Tuning a nanobody against a YCII domain protein

The target is a YCII domain-containing protein from a species of Rubrivivax, and the sequence used here may be just one domain of it.

Target sequence: MKEFILFMYNDALNAEAANDGEKWDNYFSNLHATGRFDGGSFIGLGLKFQKGQADQMSETDMDGIIRVRAESMAEAKVFLIGNPTYEAGGTVEIRELPRDE

The binder is a nanobody, a single antibody domain of 116 residues whose main binding loops are CDR1, CDR2 and CDR3.

Starting nanobody: QVQLQESGGGLVQAGGSLRLSCAASGNVSSIVIVGWYRQAPGKEREFVAGIQGDLIVYADSVKGRFTISRDNAKNTVYLQMNSLKPEDTAVYYCAARVRGYFGRYWGQGTQVTVSS

Here is the predicted structure of the unmutated complex.
Amino acid sequence: MKEFILFMYNDALNAEAANDGEKWDNYFSNLHATGRFDGGSFIGLGLKFQKGQADQMSETDMDGIIRVRAESMAEAKVFLIGNPTYEAGGTVEIRELPRDE
Amino acid sequence: QVQLQESGGGLVQAGGSLRLSCAASGNVSSIVIVGWYRQAPGKEREFVAGIQGDLIVYADSVKGRFTISRDNAKNTVYLQMNSLKPEDTAVYYCAARVRGYFGRYWGQGTQVTVSS
């Protein structure tokens, strides 16, 4: 079983749907029921730091993260179903978090 | 269980100033982040400025011209907008993120129009 991270972006055209608390409650309820949810959080304000450069605002619309376990990317894609960001037309990026043993 | 109300928008000449207010009510102790966003007609909403505890962040397009501040006694966040340009014309929204909630609470918006 591999670990995947979903990055939700704050770019949905239907912002009301993407931010609907009841839809998020239902989505997390379903995630918990799968037994494959490893945690998530919304992402706060951020700065970027680079040695020798002035501090800069993080320019990404990255808005939240959710970690799930799945056998493959194709299986991880199932977690897009009912995800309020995805269903509202927003971007959800899925990446594998490789594990050491 | 958080309500936000913006005020202070209007029509102003280029180079002028406006001060927007975002008054919060309801369960205000749960608020972690307050942000200002703006949306011009036919464009995507964009981040303008935000405050989270002592951290203040500005979009590059407004840095040096806009200032965000907070009055905790009034549960109000302000956006002082100086040196306004026609491209600052938009509906300005405040938004709050609260502890334990993945969504945002939005205000209804206030129109800012900058004429050349």
């Amino acid at each position: 079983m591999k670990e995947f991270i979903l990055f939700m972006y704050n770019d949905a055209l239907n912002a009301e749907a993407a931010n609907d608390g009841e839809k998020w409650d239902n989505y997390f309820s379903n995630l918990h029921a799968t037994g494959r949810f490893d945690g998530g959080s919304f992402i706060g304000l951020g700065l970027k730091f680079q040695k020798g450069q002035a501090d800069q605002m993080s320019e990404t619309d990255m808005d939240g993260i959710i970690r799930v376990r799945a056998e493959s990317m194709a299986e991880a894609k199932v977690f897009l179903i009912g995800n309020p960001t995805y269903e509202a037309g927003g971007t959800v990026e899925i990446r594998e978090l490789p594990r050491d043993e | 269980q958080v309500q936000l109300q913006e005020s202070g928008g209007g029509l102003v000449q280029a180079g002028g100033s406006l001060r927007l207010s975002c008054a919060a009510s309801g369960n205000v102790s749960s608020i972690v982040i307050v942000g200002w966003y703006r949306q011009a007609p036919g464009k995507e909403r964009e981040f303008v400025a935000g405050i989270q505890g002592d951290l203040i962040v500005y979009a590059d397009s407004v840095k040096g011209r806009f200032t965000i501040s907070r009055d905790n006694a009034k549960n109000t966040v302000y956006l002082q907008m100086n040196s306004l340009k026609p491209e600052d014309t938009a509906v300005y929204y405040c938004a709050a993120r609260v502890r334990g909630y993945f969504g945002r609470y939005w205000g209804q918006g206030t129109q800012v129009t900058v004429s050349s």

Numbering runs straight along each chain, with no antibody scheme. The site on the target includes helical residues N19, G21, W24, D25 and F28, strand residues M8, G40 to F42 and D63 to I66, and loop residues N10, I43 to L47, M57 and T60.

Every structure and outcome here is computed, with no measured affinity behind it. Each trial makes one or more substitutions in the best nanobody so far, the current lead, and is judged against it.

What does I33F, in CDR1, do to binding? It sharply weakens predicted binding. The binder's I33 rests against the target's F42, G44 and L45, but with phenylalanine there the complex cannot be modelled reliably. A rigid aromatic ring is probably too bulky for this spot.

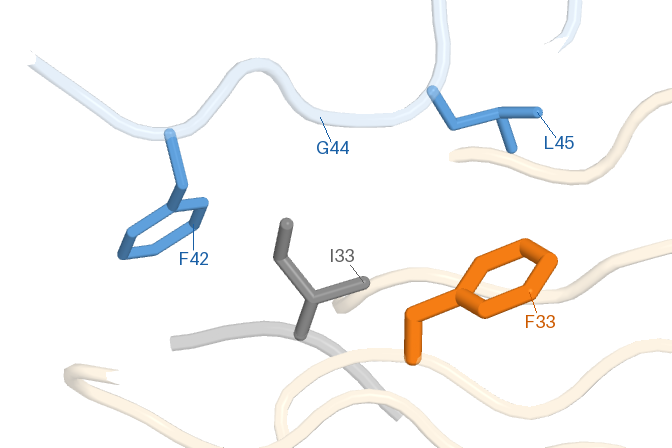
I33F beside the target's F42, G44 and L45, with the old side chain in gray, the new one in orange and target residues in blue. Throughout, dashed lines are the polar contacts of just the one model drawn; some don't hold up in repeat predictions, and the text doesn't count them.

Does a variant with G50Y in CDR2 and F102S in CDR3 bind better or worse than the current lead? Much worse, by prediction, and it has no dependable placement on the target. The binder's G50 only grazes target L45, while its F102 nestles among the target's M8, W24, F28, G40, S41, F42 and G64. A small polar serine would leave that greasy pocket largely empty, though the added tyrosine could also be at fault.

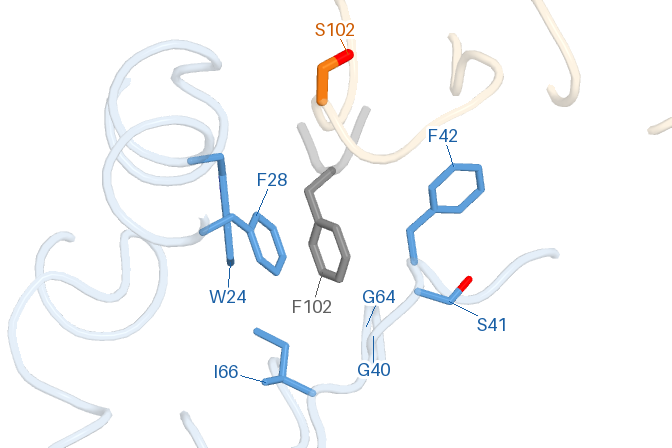
F102S, with the variant laid onto the earlier design's pose, among target residues including W24, F28 and F42.

Would R97T, in CDR3, leave the nanobody binding any differently? Yes, it is expected to bind more weakly. The arginine lies against target F42, forms a salt bridge with target D63 and hydrogen-bonds to that residue's backbone. Threonine keeps only the F42 contact. The binder's F102 picks up the target's I65 and I66, but this apparently cannot replace the lost polar links.

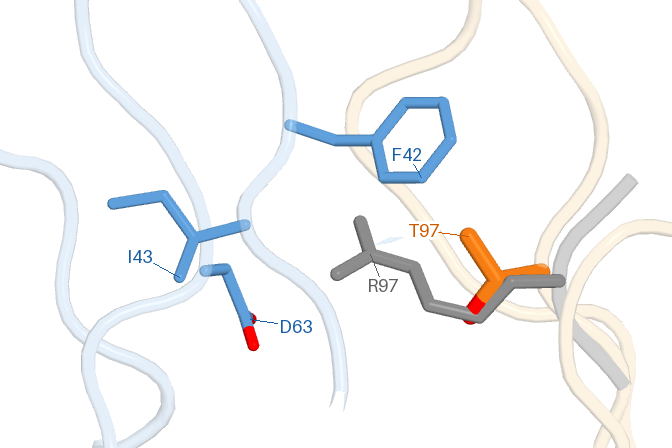
R97T near the target's F42, I43 and D63.

What is the impact of Q52F, in CDR2? Predicted binding strength falls steeply, and no convincing complex emerges. The glutamine both leans on target L45 and hydrogen-bonds to its backbone. Phenylalanine suits a leucine neighbour in principle, but its side chain cannot make that bond, which may be what matters.

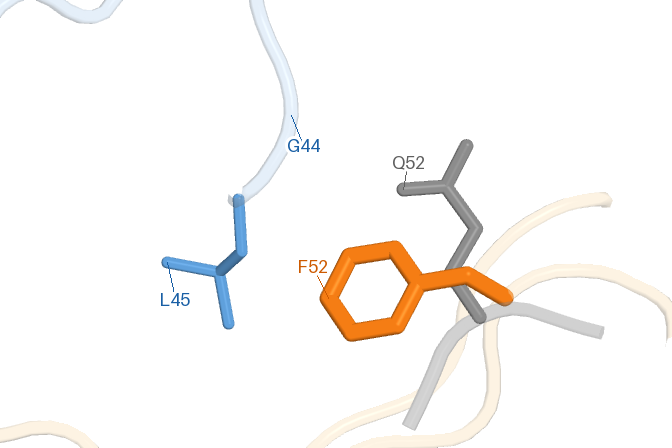
Q52F next to the target's G44 and L45.

What does V98T, in CDR3, do to binding? Nothing notable; modelled binding holds steady. Valine and the similarly shaped threonine both just brush target F42. The binder's R97 gains a hydrogen bond to the backbone of target I43, with no clear benefit, and the starting design remains the current lead.

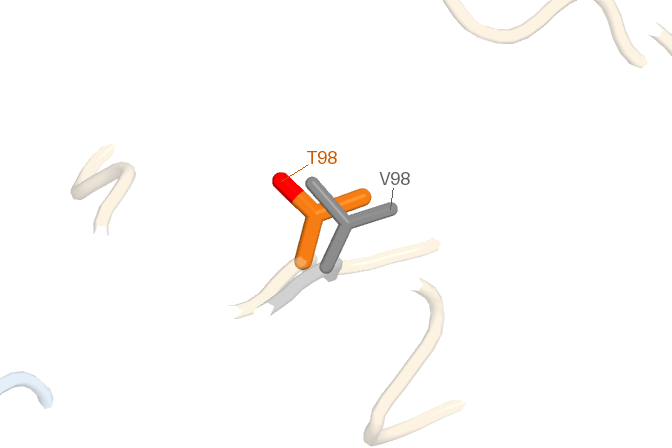
V98T, with no target residue close enough to be drawn.

Is the I33V variant a better or worse binder than the current lead? Better; predicted binding improves. Where isoleucine meets the target's F42, G44 and L45, the shorter valine keeps just L45. Elsewhere, the binder's R97 gains a hydrogen bond to the backbone of target I43, and its F102 reaches target I66. Together with I33F, this suggests that less bulk here lets the surfaces settle together. I33V is carried forward.

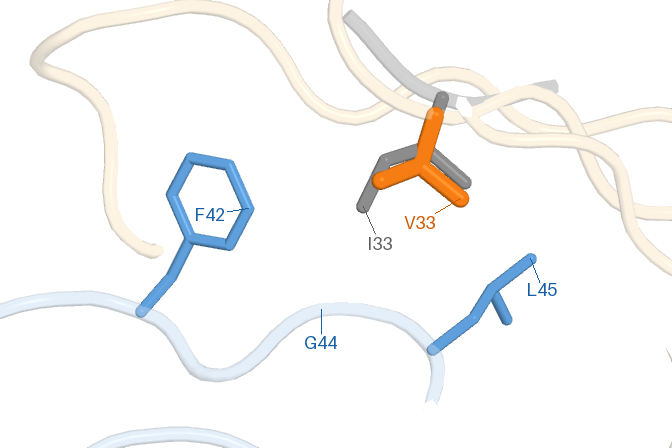
I33V alongside the target's F42, G44 and L45.

Would V33I together with R104L, in CDR3, change binding? Yes, the prediction is weaker binding. Isoleucine regains its old contacts with the target's F42 and G44. The binder's R104 has a salt bridge to target D63 and a backbone hydrogen bond to target N19, whereas leucine merely rests on N19. The binder's R97 also loses its hydrogen bonds to the target backbone at I43 and D63, and its Y101 loses one at N19. Since the variant both undoes a gain and removes a charge, either change could contribute.

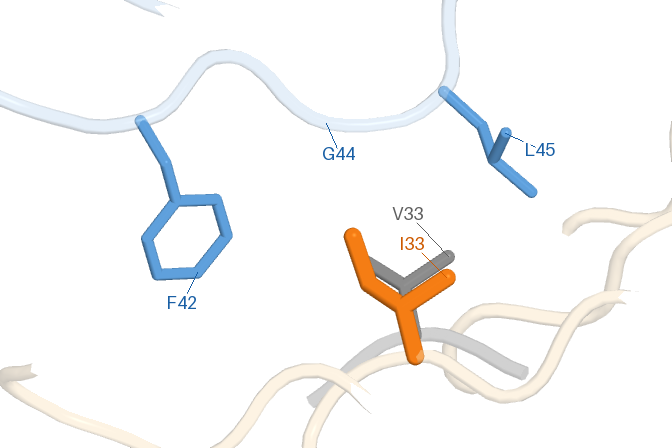
V33I against the target's F42, G44 and L45.

How does V98P affect binding strength? It lowers it in the prediction. Proline, like valine, hardly meets target F42, but the binder's Y101 stops packing against target G21. Proline restricts the backbone and lacks an amide hydrogen, so it may reshape CDR3 in a way that threonine does not.

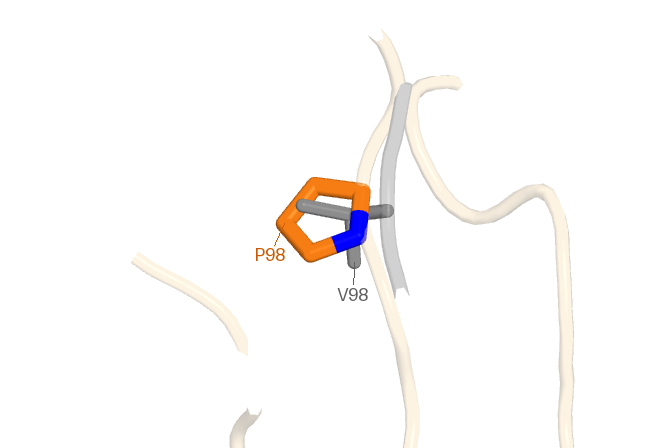
V98P, shown without target residues because none lies close enough.

What do A59V in CDR2 and Y101K in CDR3 do to binding? They strengthen it in the model. Binder position 59 only skims target M57 with either residue. The binder's Y101 lies on target G21 and hydrogen-bonds to the target backbone at N19 and G21, and lysine trades all this for a salt bridge with target D25. That charge pair is a plausible explanation, but neither substitution is tested alone. Both join I33V in the current lead.

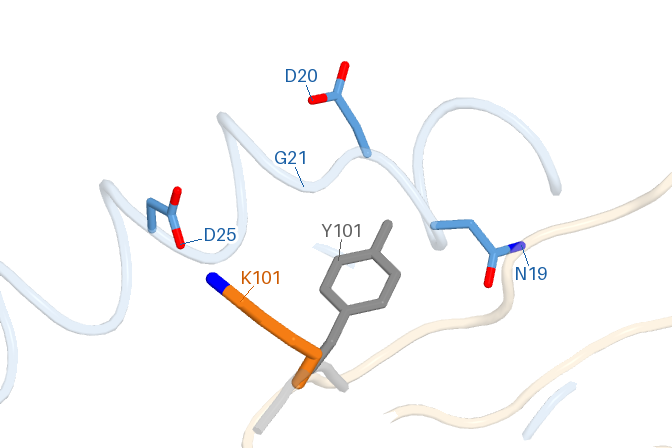
Y101K near the target's N19, D20, G21 and D25.

Does the R99Q variant, changed in CDR3, bind better or worse? Neither; it is predicted to be about the same. Arginine and glutamine both make only glancing contact with target F42, so this charge seems to have little to do at the interface. The current lead keeps R99.

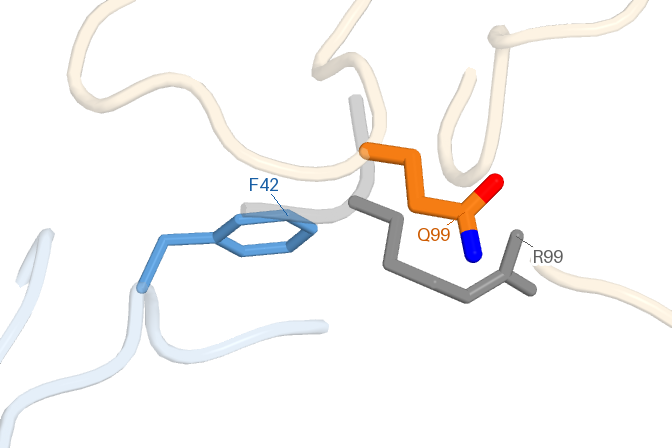
R99Q beside the target's F42.

Would V57I, in CDR2, make any difference to binding? Yes, computed binding is weaker. The binder's V57 sits against the target's L45 and M57, and isoleucine extends that reach to target L47. However, the binder's framework residue F47 loses its own contact with target M57. The extra methyl group may gain one contact by nudging a neighbour out of another.

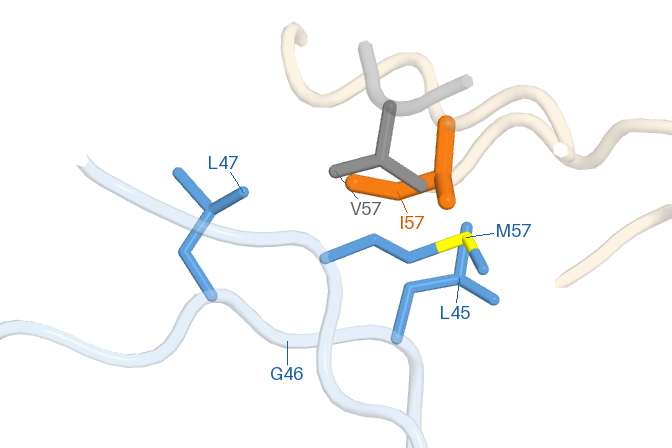
V57I among the target's L45, G46, L47 and M57.

What is the effect of L55Y in CDR2 combined with R97Y? Predicted binding drops a long way, leaving no trustworthy arrangement of the two proteins. The binder's L55 normally lies against the target's L45 and L47, and its R97 pairs with target D63. Tyrosine cannot form that salt bridge, so the loss agrees with R97T, but the ring at position 55 may add to the damage.

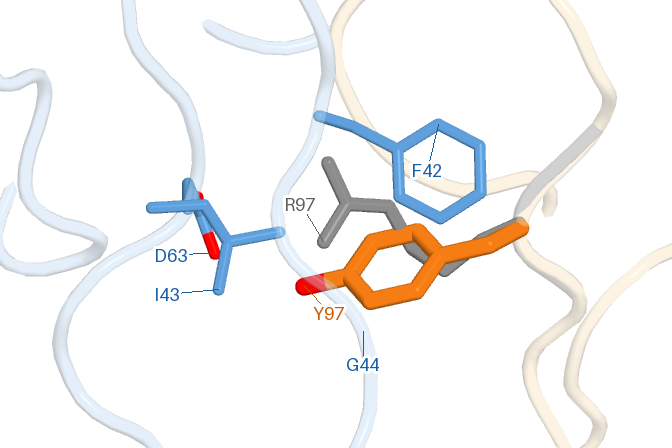
R97Y, with the variant laid onto the earlier design's pose, near the target's F42, I43, G44 and D63.

What do Q52M and R97G do to binding? They greatly weaken it in the prediction, and the nanobody's position becomes uncertain. Methionine is close to glutamine in size but cannot offer the same hydrogen bond to the backbone of target L45. Glycine has no side chain to reach target F42 or D63. Both positions have already proved sensitive, so the blame cannot be divided.

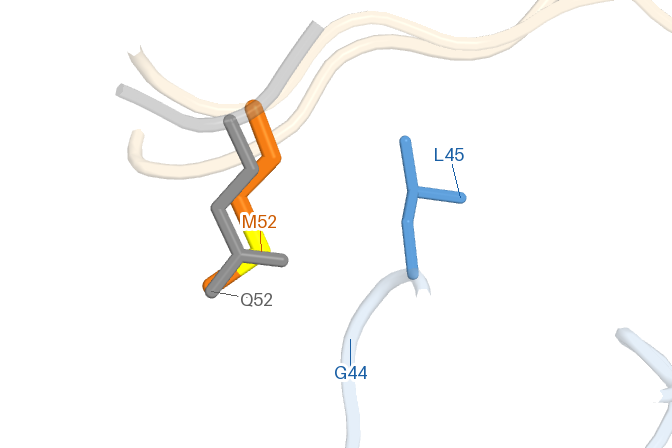
Q52M close to the target's G44 and L45.

Is the R104V variant better or worse than the current lead? Far worse, according to the model. Valine touches target N19, but the backbone hydrogen bond to it and the salt bridge to target D63 are gone. The binder's V33 also loses contact with target F42, and its R97 loses the hydrogen bond to the D63 backbone, as it does in the variant containing R104L. This lone substitution suggests that R104 helps hold the surrounding interface in place.

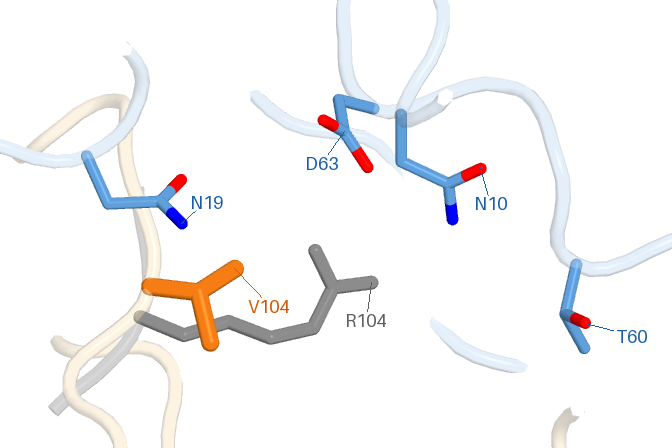
R104V with the target's N10, N19, T60 and D63.

Would Q52I leave binding any different? Yes, it is predicted to be far weaker, with no reliable binding geometry. Like phenylalanine and methionine, isoleucine is hydrophobic and cannot reproduce glutamine's hydrogen bond to the backbone of target L45. That shared result points to the amide as the useful feature, although shape may matter too.

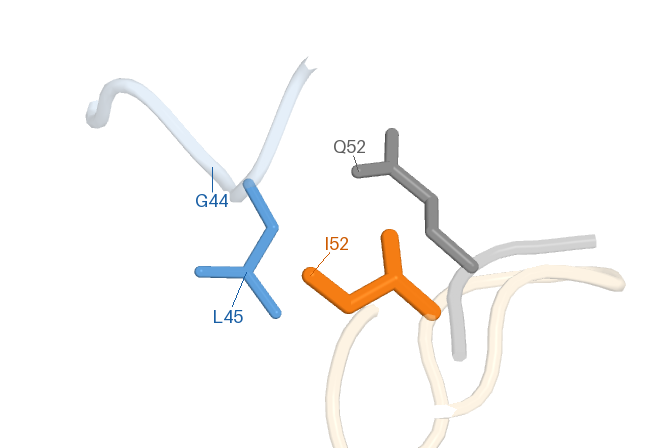
Q52I by the target's G44 and L45.

What impact does G103N, in CDR3, have on binding strength? Predicted strength increases. Glycine only comes within brushing distance of the target's N19 and W24, while asparagine settles against its N19 and G21. A modest polar side chain appears to fill spare room beside the helix. G103N is added to the current lead.

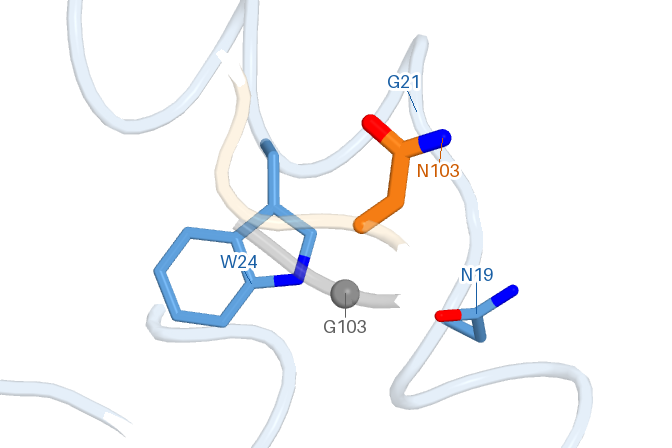
G103N next to the target's N19, G21 and W24.

What do V98T and F102V together do to binding? Predicted binding weakens drastically, and the complex is no longer modelled with confidence. The binder's V98 scarcely reaches target F42, and V98T alone is neutral in an earlier design, which makes F102V the likelier cause. Valine is hydrophobic, but probably too short to fill the pocket formed by the target's M8, W24, F28 and F42.

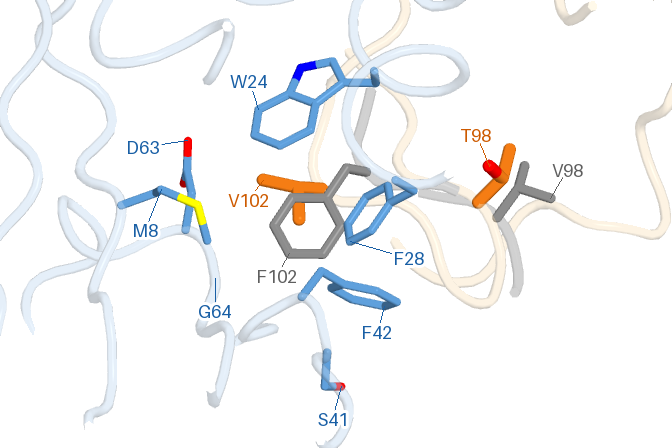
F102V and V98T, with target residues including M8, W24, F28 and F42.

Does the I56L variant, changed in CDR2, bind better or worse? Neither; the prediction is about the same. Although it lies between the binder's L55 and V57, which both meet the target, position 56 makes no consistent target contact as either isoleucine or leucine. The current lead keeps I56.

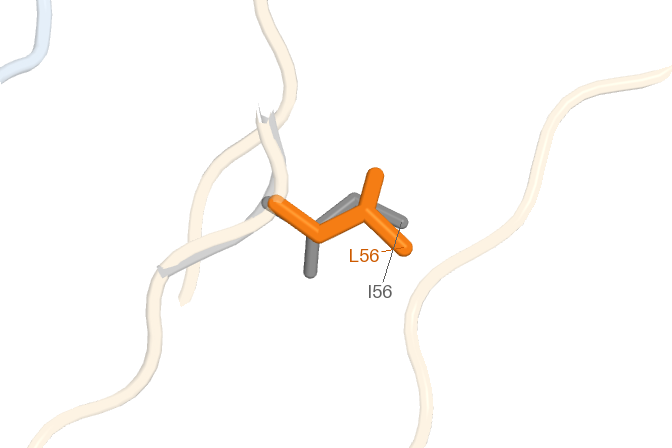
I56L, with no target residue near enough to appear.

Would R99A alter binding? No, modelled binding is essentially unchanged. Alanine gives up arginine's faint contact with target F42 at no evident cost, in keeping with R99Q. The substitution is not carried forward.

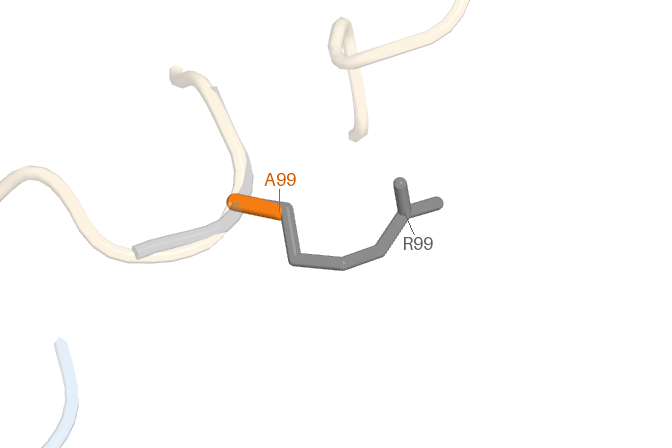
R99A, with no target residue within drawing range.

The best design overall carries I33V, A59V, Y101K and G103N. It is predicted to bind far better than the starting nanobody, and its interface is modelled with confidence.

Final nanobody: QVQLQESGGGLVQAGGSLRLSCAASGNVSSIVVVGWYRQAPGKEREFVAGIQGDLIVYVDSVKGRFTISRDNAKNTVYLQMNSLKPEDTAVYYCAARVRGKFNRYWGQGTQVTVSS

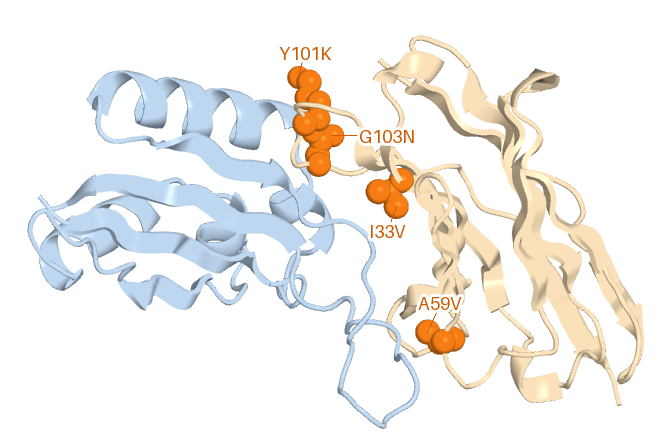
The whole final complex, with the target in pale blue, the binder in pale orange and the side chains that differ from the start as orange spheres.

So what does this target want from a binder? The predictions favor a large aromatic side chain at binder position 102, filling the pocket around the target's M8, W24, F28 and F42, though the evidence comes from paired substitutions. They favor arginines at binder positions 97 and 104, both paired with target D63, and a glutamine at 52 that hydrogen-bonds to the backbone of target L45. Along the target's helix, they favor asparagine at binder position 103 against N19 and G21. Lysine at 101 facing target D25 also looks useful, with the caveat that it arrives alongside A59V.

The target's hydrophobic patch of F42, L45, L47 and M57 is covered by the binder's V32, V33, F47, L55 and V57, and at positions 33 and 57 valine is predicted to beat the larger residues tried. Binder positions 56 and 99 tolerate the changes tried, and 98 accepts threonine. The models argue against extra bulk at 33 or 57, hydrophobic replacements at 52, proline at 98, small residues at 102 and the loss of either arginine that reaches target D63.